# Fitting an antibody to a mixed polar and apolar surface

This site poses a problem of mixed chemistry. Aromatic and aliphatic side chains lie among acids, lysines and exposed backbone, so a binder has to cover the greasy parts without leaving polar groups stranded. The target is a DUF4268 domain-containing protein from Peptoniphilus gorbachii, and the binder is an antibody Fv. All structures and binding outcomes here are computed predictions, and none is a laboratory measurement.

Target sequence: MRSVKVSMTLNKSSKEENKYAFDYLYRNKESIENNLGYKLFCNRLDDKKVSTIDVAIENINSRDKSNWEKIAKFHAEMSDAFYKEFVPRLREFQDK

Starting antibody: VH: EVQLVQSGAEVKKPGASVKVSCKASGYPALLHTISWVRQAPGQRLEWMGYIQLFFGIIKYNEKFTGRVTITRDTSASTAYMELSSLRSEDTAVYYCARTLVMTEDTPSSRFLYWGQGTLVTVSS VL: DIQMTQSPSSLSASVGDRVTITCRASQDIKNEFNWYQQKPGKAPKLLLYYTSRLFSGVPSRFSGSGSGTDYTLTISSLQPEDFATYFCQQGYSLPWTFGGGTKVEIK

Predicted complex (target, then binder):
């Protein structure tokens, strides 16, 4: 395996709510990408309750145990960046 | 808000080396990829290479074969570009720029934010 | 390497004029194409990315179009602050390459 992936999952109890939130974030995809500095892989997953939004970075061997601490730190940093980009937008959506 | 601050101007003799620094600030600086791009007087911009700060993944433009070394210091959120065996045609402004991270299936790249530039003058 | 040929190399225009700058790639770059503005003594600034998308804070008088090998930047009504050099750039394949620039001067 030659990549590291970080995912945000939209997983409220209502499938319909998850898809509306996904579509809202998707309209802002490029703005979020420019702020994060990463391409977003946006998976609506129409046949599932959840939707996901991912980033990936290639050319990191995640099966190499010597990389695991660094990968964990990357996950932590990226998850915090996700929170800062997605949560304000989701609050605006919910407040209508 | 992302900010890139570069080291100051340098005057060098032919055959010497120069090392330019680029400090990234603004959250989340360590997640960024930093490119080096130069511009000789009156000339077009030339991409020299990039480094992804967190993992240290590097790509070079082959045009600079053997003369460019890009490094980083993660504790300082800083990228470095060292150009060796300087010639008069290396006189240019050297920029760092925040670059969107590419994957094989996302070939698009753009230079989102730029440092102020560092003039390197190579004269005898 | 993909060659980027920009034209014109310079132009003179008055405030309020419609300005058009073109750039041609030596091969199809699939809209992976960007425009930058550079003022004397300053770093470039991203204007448009992926051919036609405005970067944050860029006025709507800037627009971009094109596909394949041929791309265009349009300024619908030139303003005094638009007096600058404009560069195109392909982001399709390494090494990323830039056009030679178009200097826009006030008549």
């Amino acid at each position: 395996m030659r990549s590291v992936k970080v995912s945000m999952t939209l997983n409220k109890s209502s499938k319909e709510e998850n898809k509306y939130a996904f579509d809202y974030l998707y309209r802002n995809k490029e703005s979020i990408e420019n702020n994060l500095g990463y391409k977003l892989f946006c998976n609506r997953l129409d046949d599932k309750k959840v939707s996901t939004i991912d980033v990936a970075i290639e050319n990191i061997n995640s099966r190499d145990k010597s990389n695991w601490e660094k990968i964990a730190k990357f996950h932590a940093e990226m998850s915090d960046a996700f929170y800062k980009e997605f949560v304000p937008r989701l609050r605006e959506f919910q407040d209508k | 808000e992302v900010q890139l601050v570069q080291s100051g101007a340098e005057v060098k003799k032919p055959g010497a080396s120069v090392k330019v620094s680029c400090k990234a600030s603004g959250y989340p600086a360590l997640l960024h990829t930093i490119s080096w791009v130069r511009q000789a007087p009156g000339q077009r911009l030339e991409w020299m290479g990039y480094i992804q700060l967190f993992f240290g993944i590097i790509k070079y433009n082959e045009k600079f074969t053997g003369r460019v070394t890009i490094t980083r210091d993660t504790s300082a959120s800083t990228a470095y570009m060292e150009l060796s065996s300087l010639r008069s045609e290396d006189t240019a402004v050297y920029y760092c720029a925040r670059t969107l991270v590419m994957t094989e299936d996302t070939p698009s790249s753009r230079f989102l934010y730029w440092g102020q530039g560092t003039l390197v003058t190579v004269s005898s | 390497d993909i060659q980027m040929t920009q034209s014109p190399s310079s132009l003179s225009a008055s405030v309020g004029d419609r300005v058009t700058i073109t750039c041609r790639a030596s091969q199809d770059i699939k809209n992976e194409f960007n425009w930058y503005q550079q003022k004397p003594g300053k770093a470039p600034k991203l204007l448009l990315y992926y051919t036609s998308r405005l970067f944050s804070g860029v006025p709507s008088r800037f627009s971009g179009s094109g596909s394949g090998t041929d791309y265009t930047l349009t300024i619908s009504s030139l303003q005094p602050e638009d007096f600058a050099t404009y560069f195109c750039q392909q982001g399709y394949s390494l090494p990323w390459t830039f056009g030679g620039g178009t200097k826009v001067e006030i008549k």

Numbering runs sequentially along each chain rather than following an antibody scheme. Each candidate is built on, and compared with, the best design so far, called the template.

## The contacts around target Asn34 and Tyr38

After light-chain p.Phe55Tyr, the binder is predicted to match the template in affinity. Either CDR-L2 ring rests against target Asn34, and the added hydroxyl finds no hydrogen-bond partner on the target. The swap is not kept.

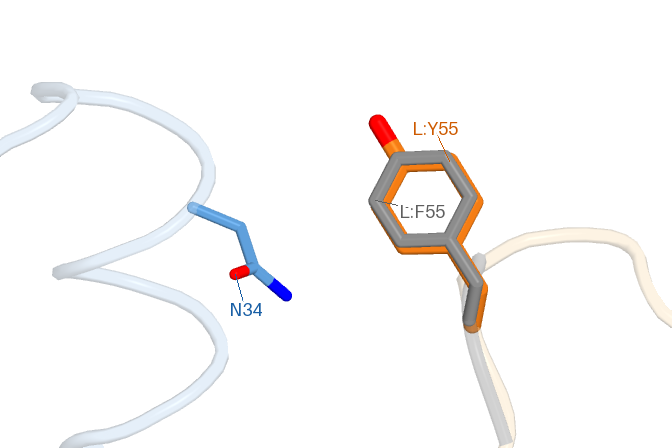
Light-chain p.Phe55Tyr beside target Asn34, with the old side chain in gray, the new one in orange and target residues in blue. Throughout, dashed lines are the polar contacts of just the one model drawn; the discussion ignores those that don't recur across predictions.

Heavy-chain p.Leu31Trp: predicted binding deteriorates sharply. In the template, this CDR-H1 leucine nestles among target Tyr38, Phe74, Glu77 and Met78, while its backbone hydrogen-bonds to Tyr38. The candidate cannot be placed reliably on the target, so its contacts are unknown, but an indole is plausibly too bulky for this niche.

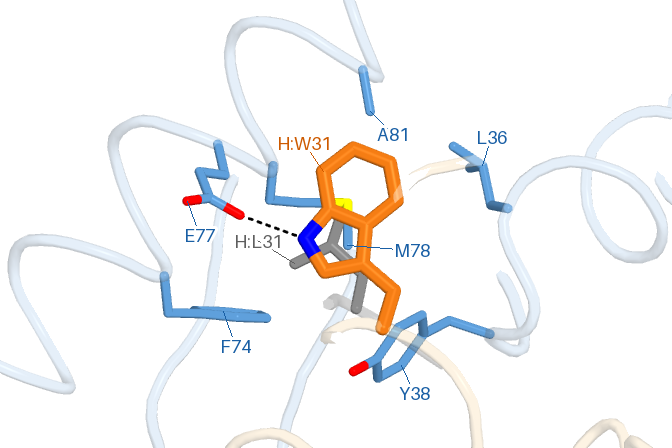
Heavy-chain p.Leu31Trp with target Tyr38, Phe74, Glu77 and Met78.

Heavy-chain p.Leu31Val + p.Glu104His greatly weakens predicted binding, and again no trustworthy complex emerges. Valine may be too short to fill the leucine's niche. However, the CDR-H3 glutamate, whose backbone bonds to target Glu58, changes at the same time, so neither swap can be blamed alone.

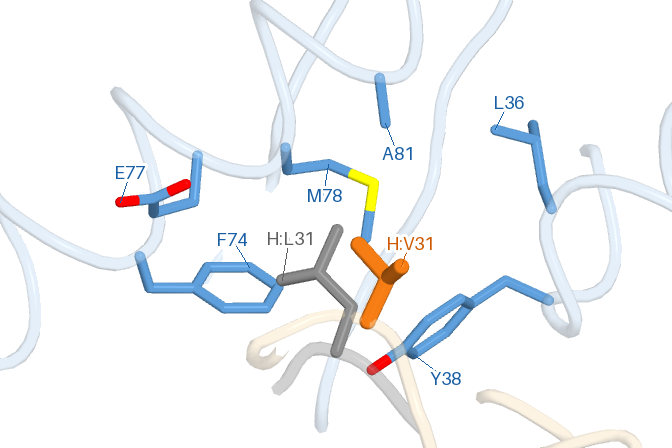
Heavy-chain p.Leu31Val with target Tyr38, Phe74, Glu77 and Met78.

Against the template, heavy-chain p.Arg98Glu is predicted to make a much poorer binder. The arginine, at the base of CDR-H3, hydrogen-bonds to the backbone of target Asn35 and Leu36, where a helix ends. Glutamate only grazes target Leu36 and Gly37, and some CDR-H2 packing is lost too. A helix's C-terminal end presents carbonyl oxygens, which probably welcome a long cation and repel an acid.

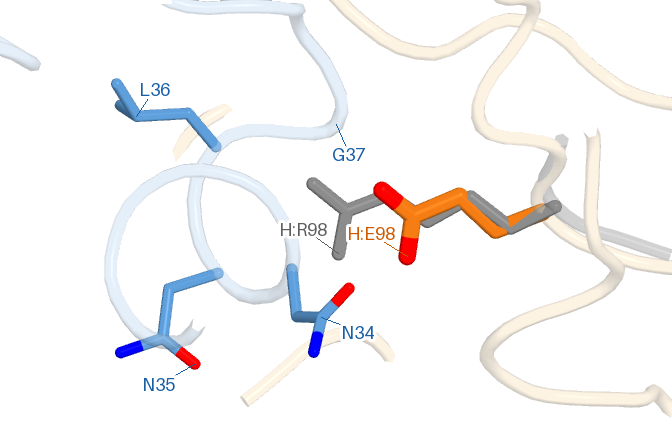
Heavy-chain p.Arg98Glu with target Asn34, Asn35, Leu36 and Gly37.

## The heavy-chain loops and their margins

After heavy-chain p.Val101Tyr, the binder is expected to gain affinity. This CDR-H3 position keeps its backbone-to-backbone bond with target Gly37 and its packing against Tyr38. The longer side chain also reaches target Ile57 and hydrogen-bonds to the backbone of Glu58. A ring with a polar tip seems well suited to this mixed patch, even though heavy-chain Ile57 and Leu100 give up some packing. This candidate becomes the template.

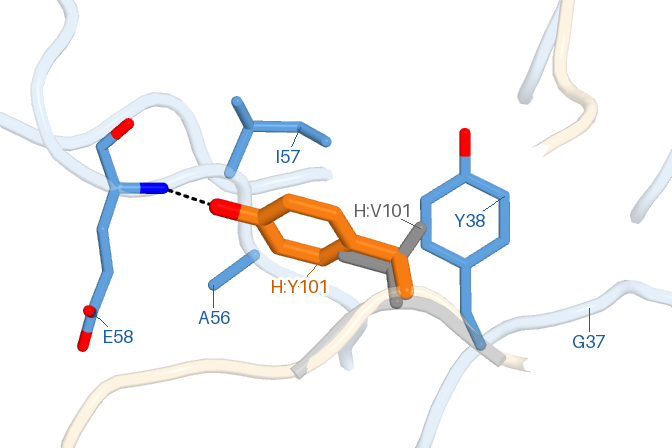
Heavy-chain p.Val101Tyr with target Gly37, Tyr38, Ile57 and Glu58.

Heavy-chain p.Leu30Ser + light-chain p.Phe33Leu: predicted binding improves. The CDR-H1 leucine has no lasting contact with the target, whereas serine hydrogen-bonds to target Glu77, a natural partner for a hydroxyl. Light-chain position 33, in CDR-L1, stays off the target with either residue. The new bond is the likelier explanation, although the swaps are not tested separately. Both enter the template.

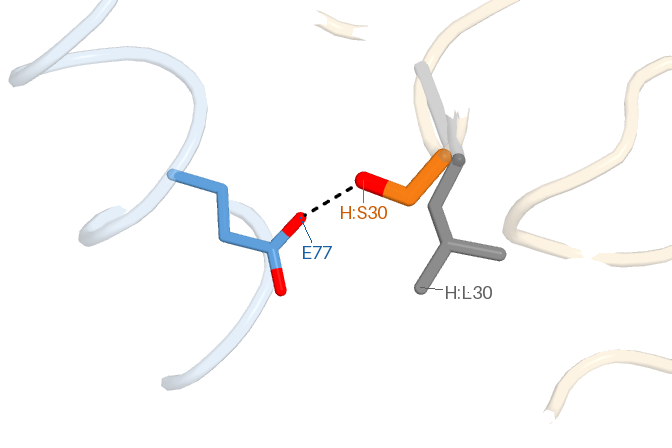
Heavy-chain p.Leu30Ser beside target Glu77.

Heavy-chain p.Met102Ala has no appreciable effect on predicted binding. Neither side chain engages the target steadily. Nearby in CDR-H3, heavy-chain Glu104 loses both its backbone bond to target Glu58 and its unfavorable closeness to that acid, changes that may offset each other. The template stands.

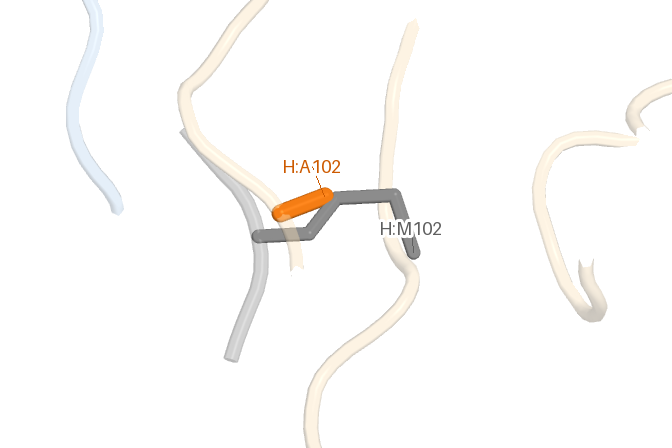
Heavy-chain p.Met102Ala, with no target residue close enough to draw.

Against the template, heavy-chain p.Glu104Lys + p.Pro107His is predicted to leave binding about the same. Lysine removes the like-charge pairing with target Glu58, keeps the backbone bond and lies against that residue, but forms no salt bridge. Heavy-chain position 107 remains clear of the target, while heavy-chain Ser108 loses its bond to target Lys39. Charge reversal brings no net benefit in this pairing, and neither swap is kept.

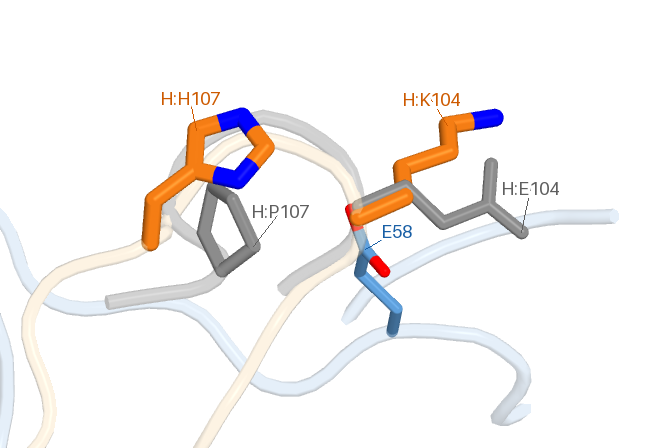
Heavy-chain p.Glu104Lys + p.Pro107His with target Glu58.

## The target's helices and the patch around its Phe74

After heavy-chain p.Leu31Asn + p.Arg98Asn, the binder is predicted to suffer a large loss in affinity. The CDR-H1 asparagine touches target Tyr38 and Met78, but lacks the leucine's packing on Phe74 and Glu77 and its backbone bond to Tyr38. The CDR-H3 asparagine no longer reaches the target's helix end. A polar amide in a greasy niche and a shortened hydrogen-bond donor could both contribute.

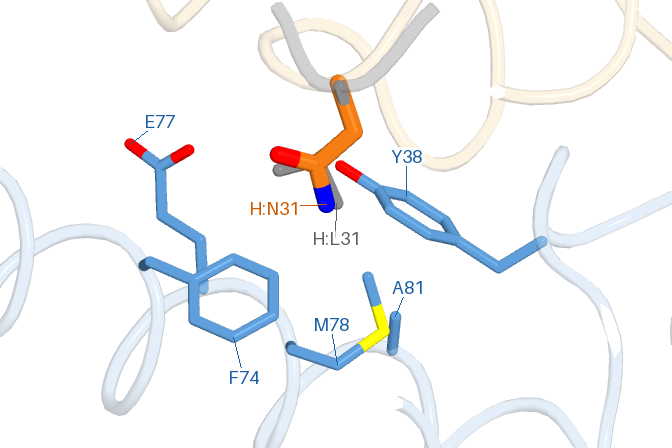
Heavy-chain p.Leu31Asn with target Tyr38, Phe74, Glu77 and Met78.

Heavy-chain p.Phe55Leu + light-chain p.Tyr49Asp: predicted binding falls steeply. The CDR-H2 phenylalanine spans target Ile57, Ile60, Lys70, Ile71 and Phe74, and leucine retains only Ile57. The light-chain framework tyrosine lies against target Glu30 and bonds to Asn34, whereas aspartate loses both interactions and brings a negative charge close to Glu30. Either swap could be costly, and their shares cannot be separated.

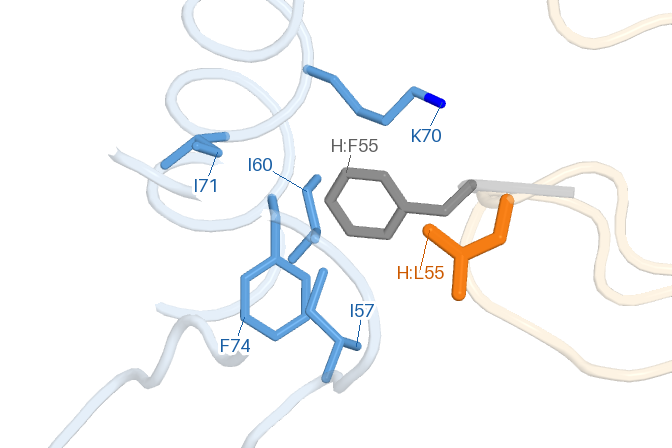
Heavy-chain p.Phe55Leu with target Ile57, Ile60, Lys70, Ile71 and Phe74.

Heavy-chain p.Thr99Asp + p.Leu112Ile leaves predicted binding essentially unchanged. Within CDR-H3, aspartate skims target Gly37 as threonine does, and isoleucine preserves the packing on target Asn34. Heavy-chain Arg98 loses its bonds to the helix end but now rests against target Gly37, and heavy-chain Leu100 gains packing on target Glu33 and Tyr38. Those particular arginine bonds therefore seem dispensable when other contacts compensate. The template is retained.

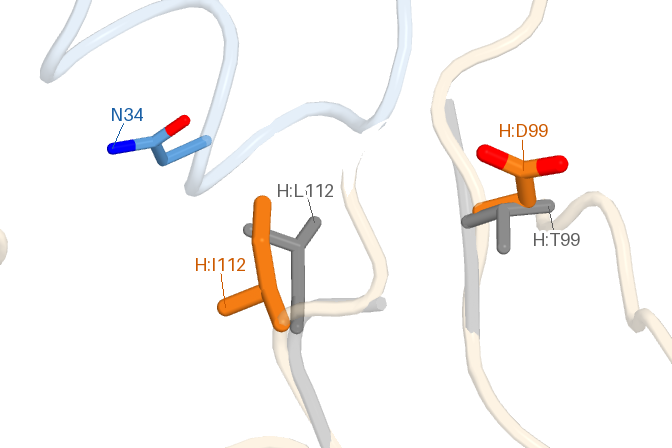
Heavy-chain p.Thr99Asp + p.Leu112Ile with target Asn34.

Against the template, heavy-chain p.Arg98Tyr + light-chain p.Phe55Gly is predicted to give a poorer binder. Tyrosine makes no steady contact in place of the arginine's bonds to target Asn35 and Leu36, and glycine gives up the packing on target Asn34. Extra CDR-H2 contact with target Ile57 and Ile60 apparently fails to cover the combined loss.

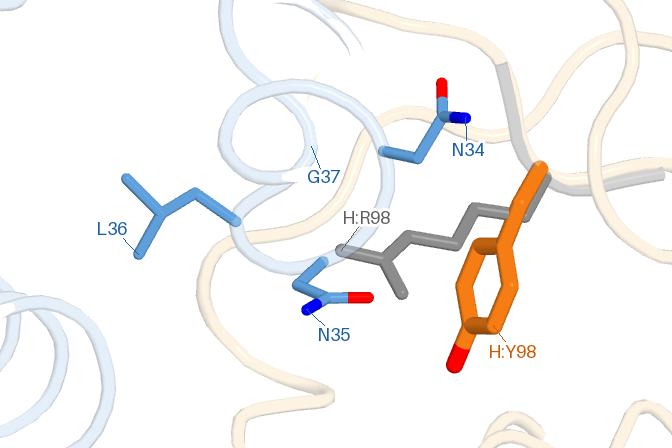
Heavy-chain p.Arg98Tyr with target Asn34, Asn35, Leu36 and Gly37.

After heavy-chain p.Tyr27Phe + p.Phe55Pro, the binder is expected to lose a great deal of affinity. The CDR-H1 tyrosine bonds to target Asp80 and the backbone of Ala81, and packs along that helix as far as Lys84. Phenylalanine, lacking the hydroxyl, sits against target Leu36 instead. Proline in CDR-H2 keeps target Ile57 and Ile60 but loses Lys70, Ile71 and Phe74. Neighboring bonds to target Tyr38 and Lys70 also vanish, suggesting that the pair of swaps unseats both loops.

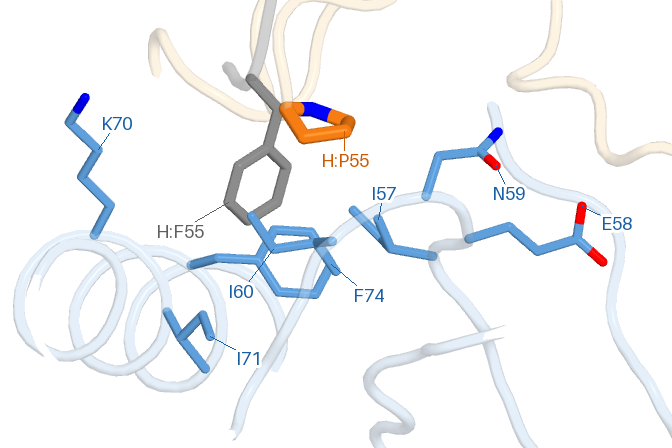
Heavy-chain p.Tyr27Phe + p.Phe55Pro, showing the latter swap with target Ile57, Ile60, Lys70, Ile71 and Phe74.

## The light-chain loops and the neighboring CDR-H3

Light-chain p.Ser52Asp + p.Trp96Leu: predicted binding holds steady. These positions, in CDR-L2 and CDR-L3, have no stable contact with the target before or after. Some CDR-H3 contacts with target Glu58 and Lys39 drop away without evident cost. Neither swap is carried forward.

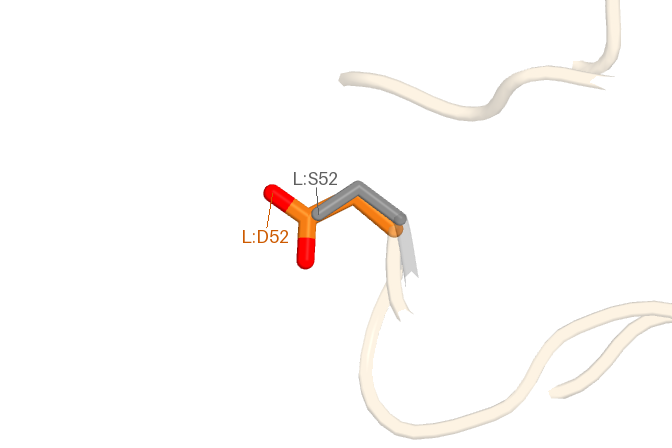
Light-chain p.Ser52Asp, with no target residue near enough to draw.

Heavy-chain p.Ser108Gly + light-chain p.Tyr50Ile improves predicted binding. Glycine surrenders the serine's hydrogen bond to target Lys39, while the CDR-L2 isoleucine packs against target Glu30, which the tyrosine does not steadily touch. Heavy-chain Tyr101 gains a backbone-to-backbone bond with target Lys39, and heavy-chain Leu100 and Ile57 pick up packing, although light-chain Phe55 leaves target Asn34. Glycine may let CDR-H3 settle closer, or isoleucine may improve the fit beside it. The credit belongs to the pair, which joins the template.

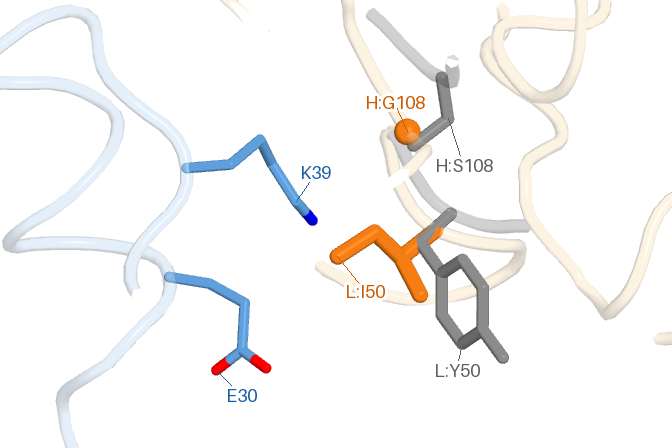
Heavy-chain p.Ser108Gly + light-chain p.Tyr50Ile with target Glu30 and Lys39.

Against the template, light-chain p.Arg53Lys is predicted to leave an equivalent binder. Both CDR-L2 cations pack against target Glu30 and form a salt bridge with it, so the charge probably matters more than the group carrying it. Heavy-chain Arg110 loses a bond to that target residue's backbone with no apparent penalty. The arginine stays.

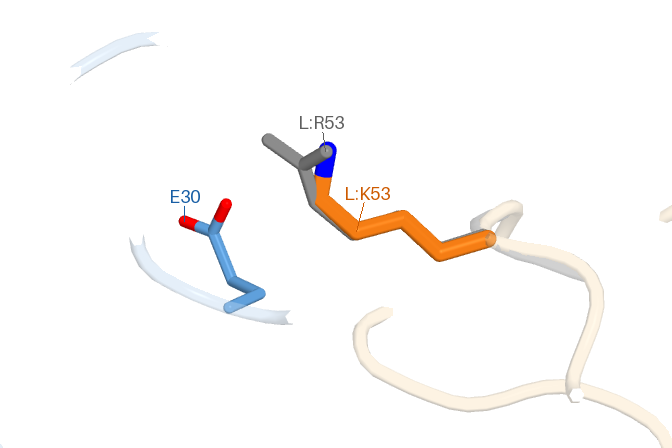
Light-chain p.Arg53Lys beside target Glu30.

## The assembled interface

The best design overall carries heavy-chain p.Leu30Ser + p.Val101Tyr + p.Ser108Gly and light-chain p.Phe33Leu + p.Tyr50Ile. It is predicted to bind far better than the starting antibody, and its interface is modelled with confidence.

Final antibody: VH: EVQLVQSGAEVKKPGASVKVSCKASGYPASLHTISWVRQAPGQRLEWMGYIQLFFGIIKYNEKFTGRVTITRDTSASTAYMELSSLRSEDTAVYYCARTLYMTEDTPGSRFLYWGQGTLVTVSS VL: DIQMTQSPSSLSASVGDRVTITCRASQDIKNELNWYQQKPGKAPKLLLYITSRLFSGVPSRFSGSGSGTDYTLTISSLQPEDFATYFCQQGYSLPWTFGGGTKVEIK

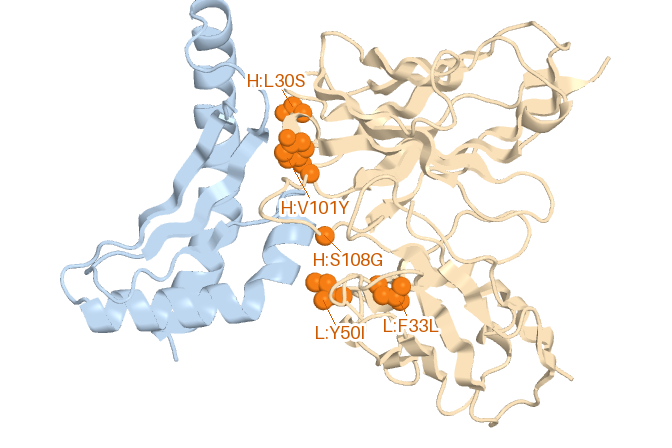
The whole final complex, with the target in pale blue, the binder in pale orange and side chains that differ from the start as orange spheres.

The predictions favor a close hydrophobic fit around target Phe74, with leucine at heavy-chain 31 and phenylalanine at heavy-chain 55, although the latter is only ever changed alongside another swap. Around this core they favor side chains that satisfy the target's polar groups. Tyrosine at heavy-chain 101 bridges target Tyr38, Ile57 and the Glu58 backbone, and arginine at heavy-chain 98 meets the helix end. On evidence from paired swaps, tyrosine suits heavy-chain 27 beside target Asp80, and serine suits heavy-chain 30 beside Glu77.

Near target Glu30, the favored arrangement is tyrosine at light-chain 49, isoleucine at 50 in combination with glycine at heavy-chain 108, and either arginine or lysine at light-chain 53. Heavy-chain positions 102, 104 and 107 appear more forgiving. The predictions argue against oversizing heavy-chain 31 or placing an acid at heavy-chain 98. Less directly, they also discourage a smaller or polar residue at heavy-chain 31, loss of the ring at heavy-chain 55, and a negative charge facing target Glu30.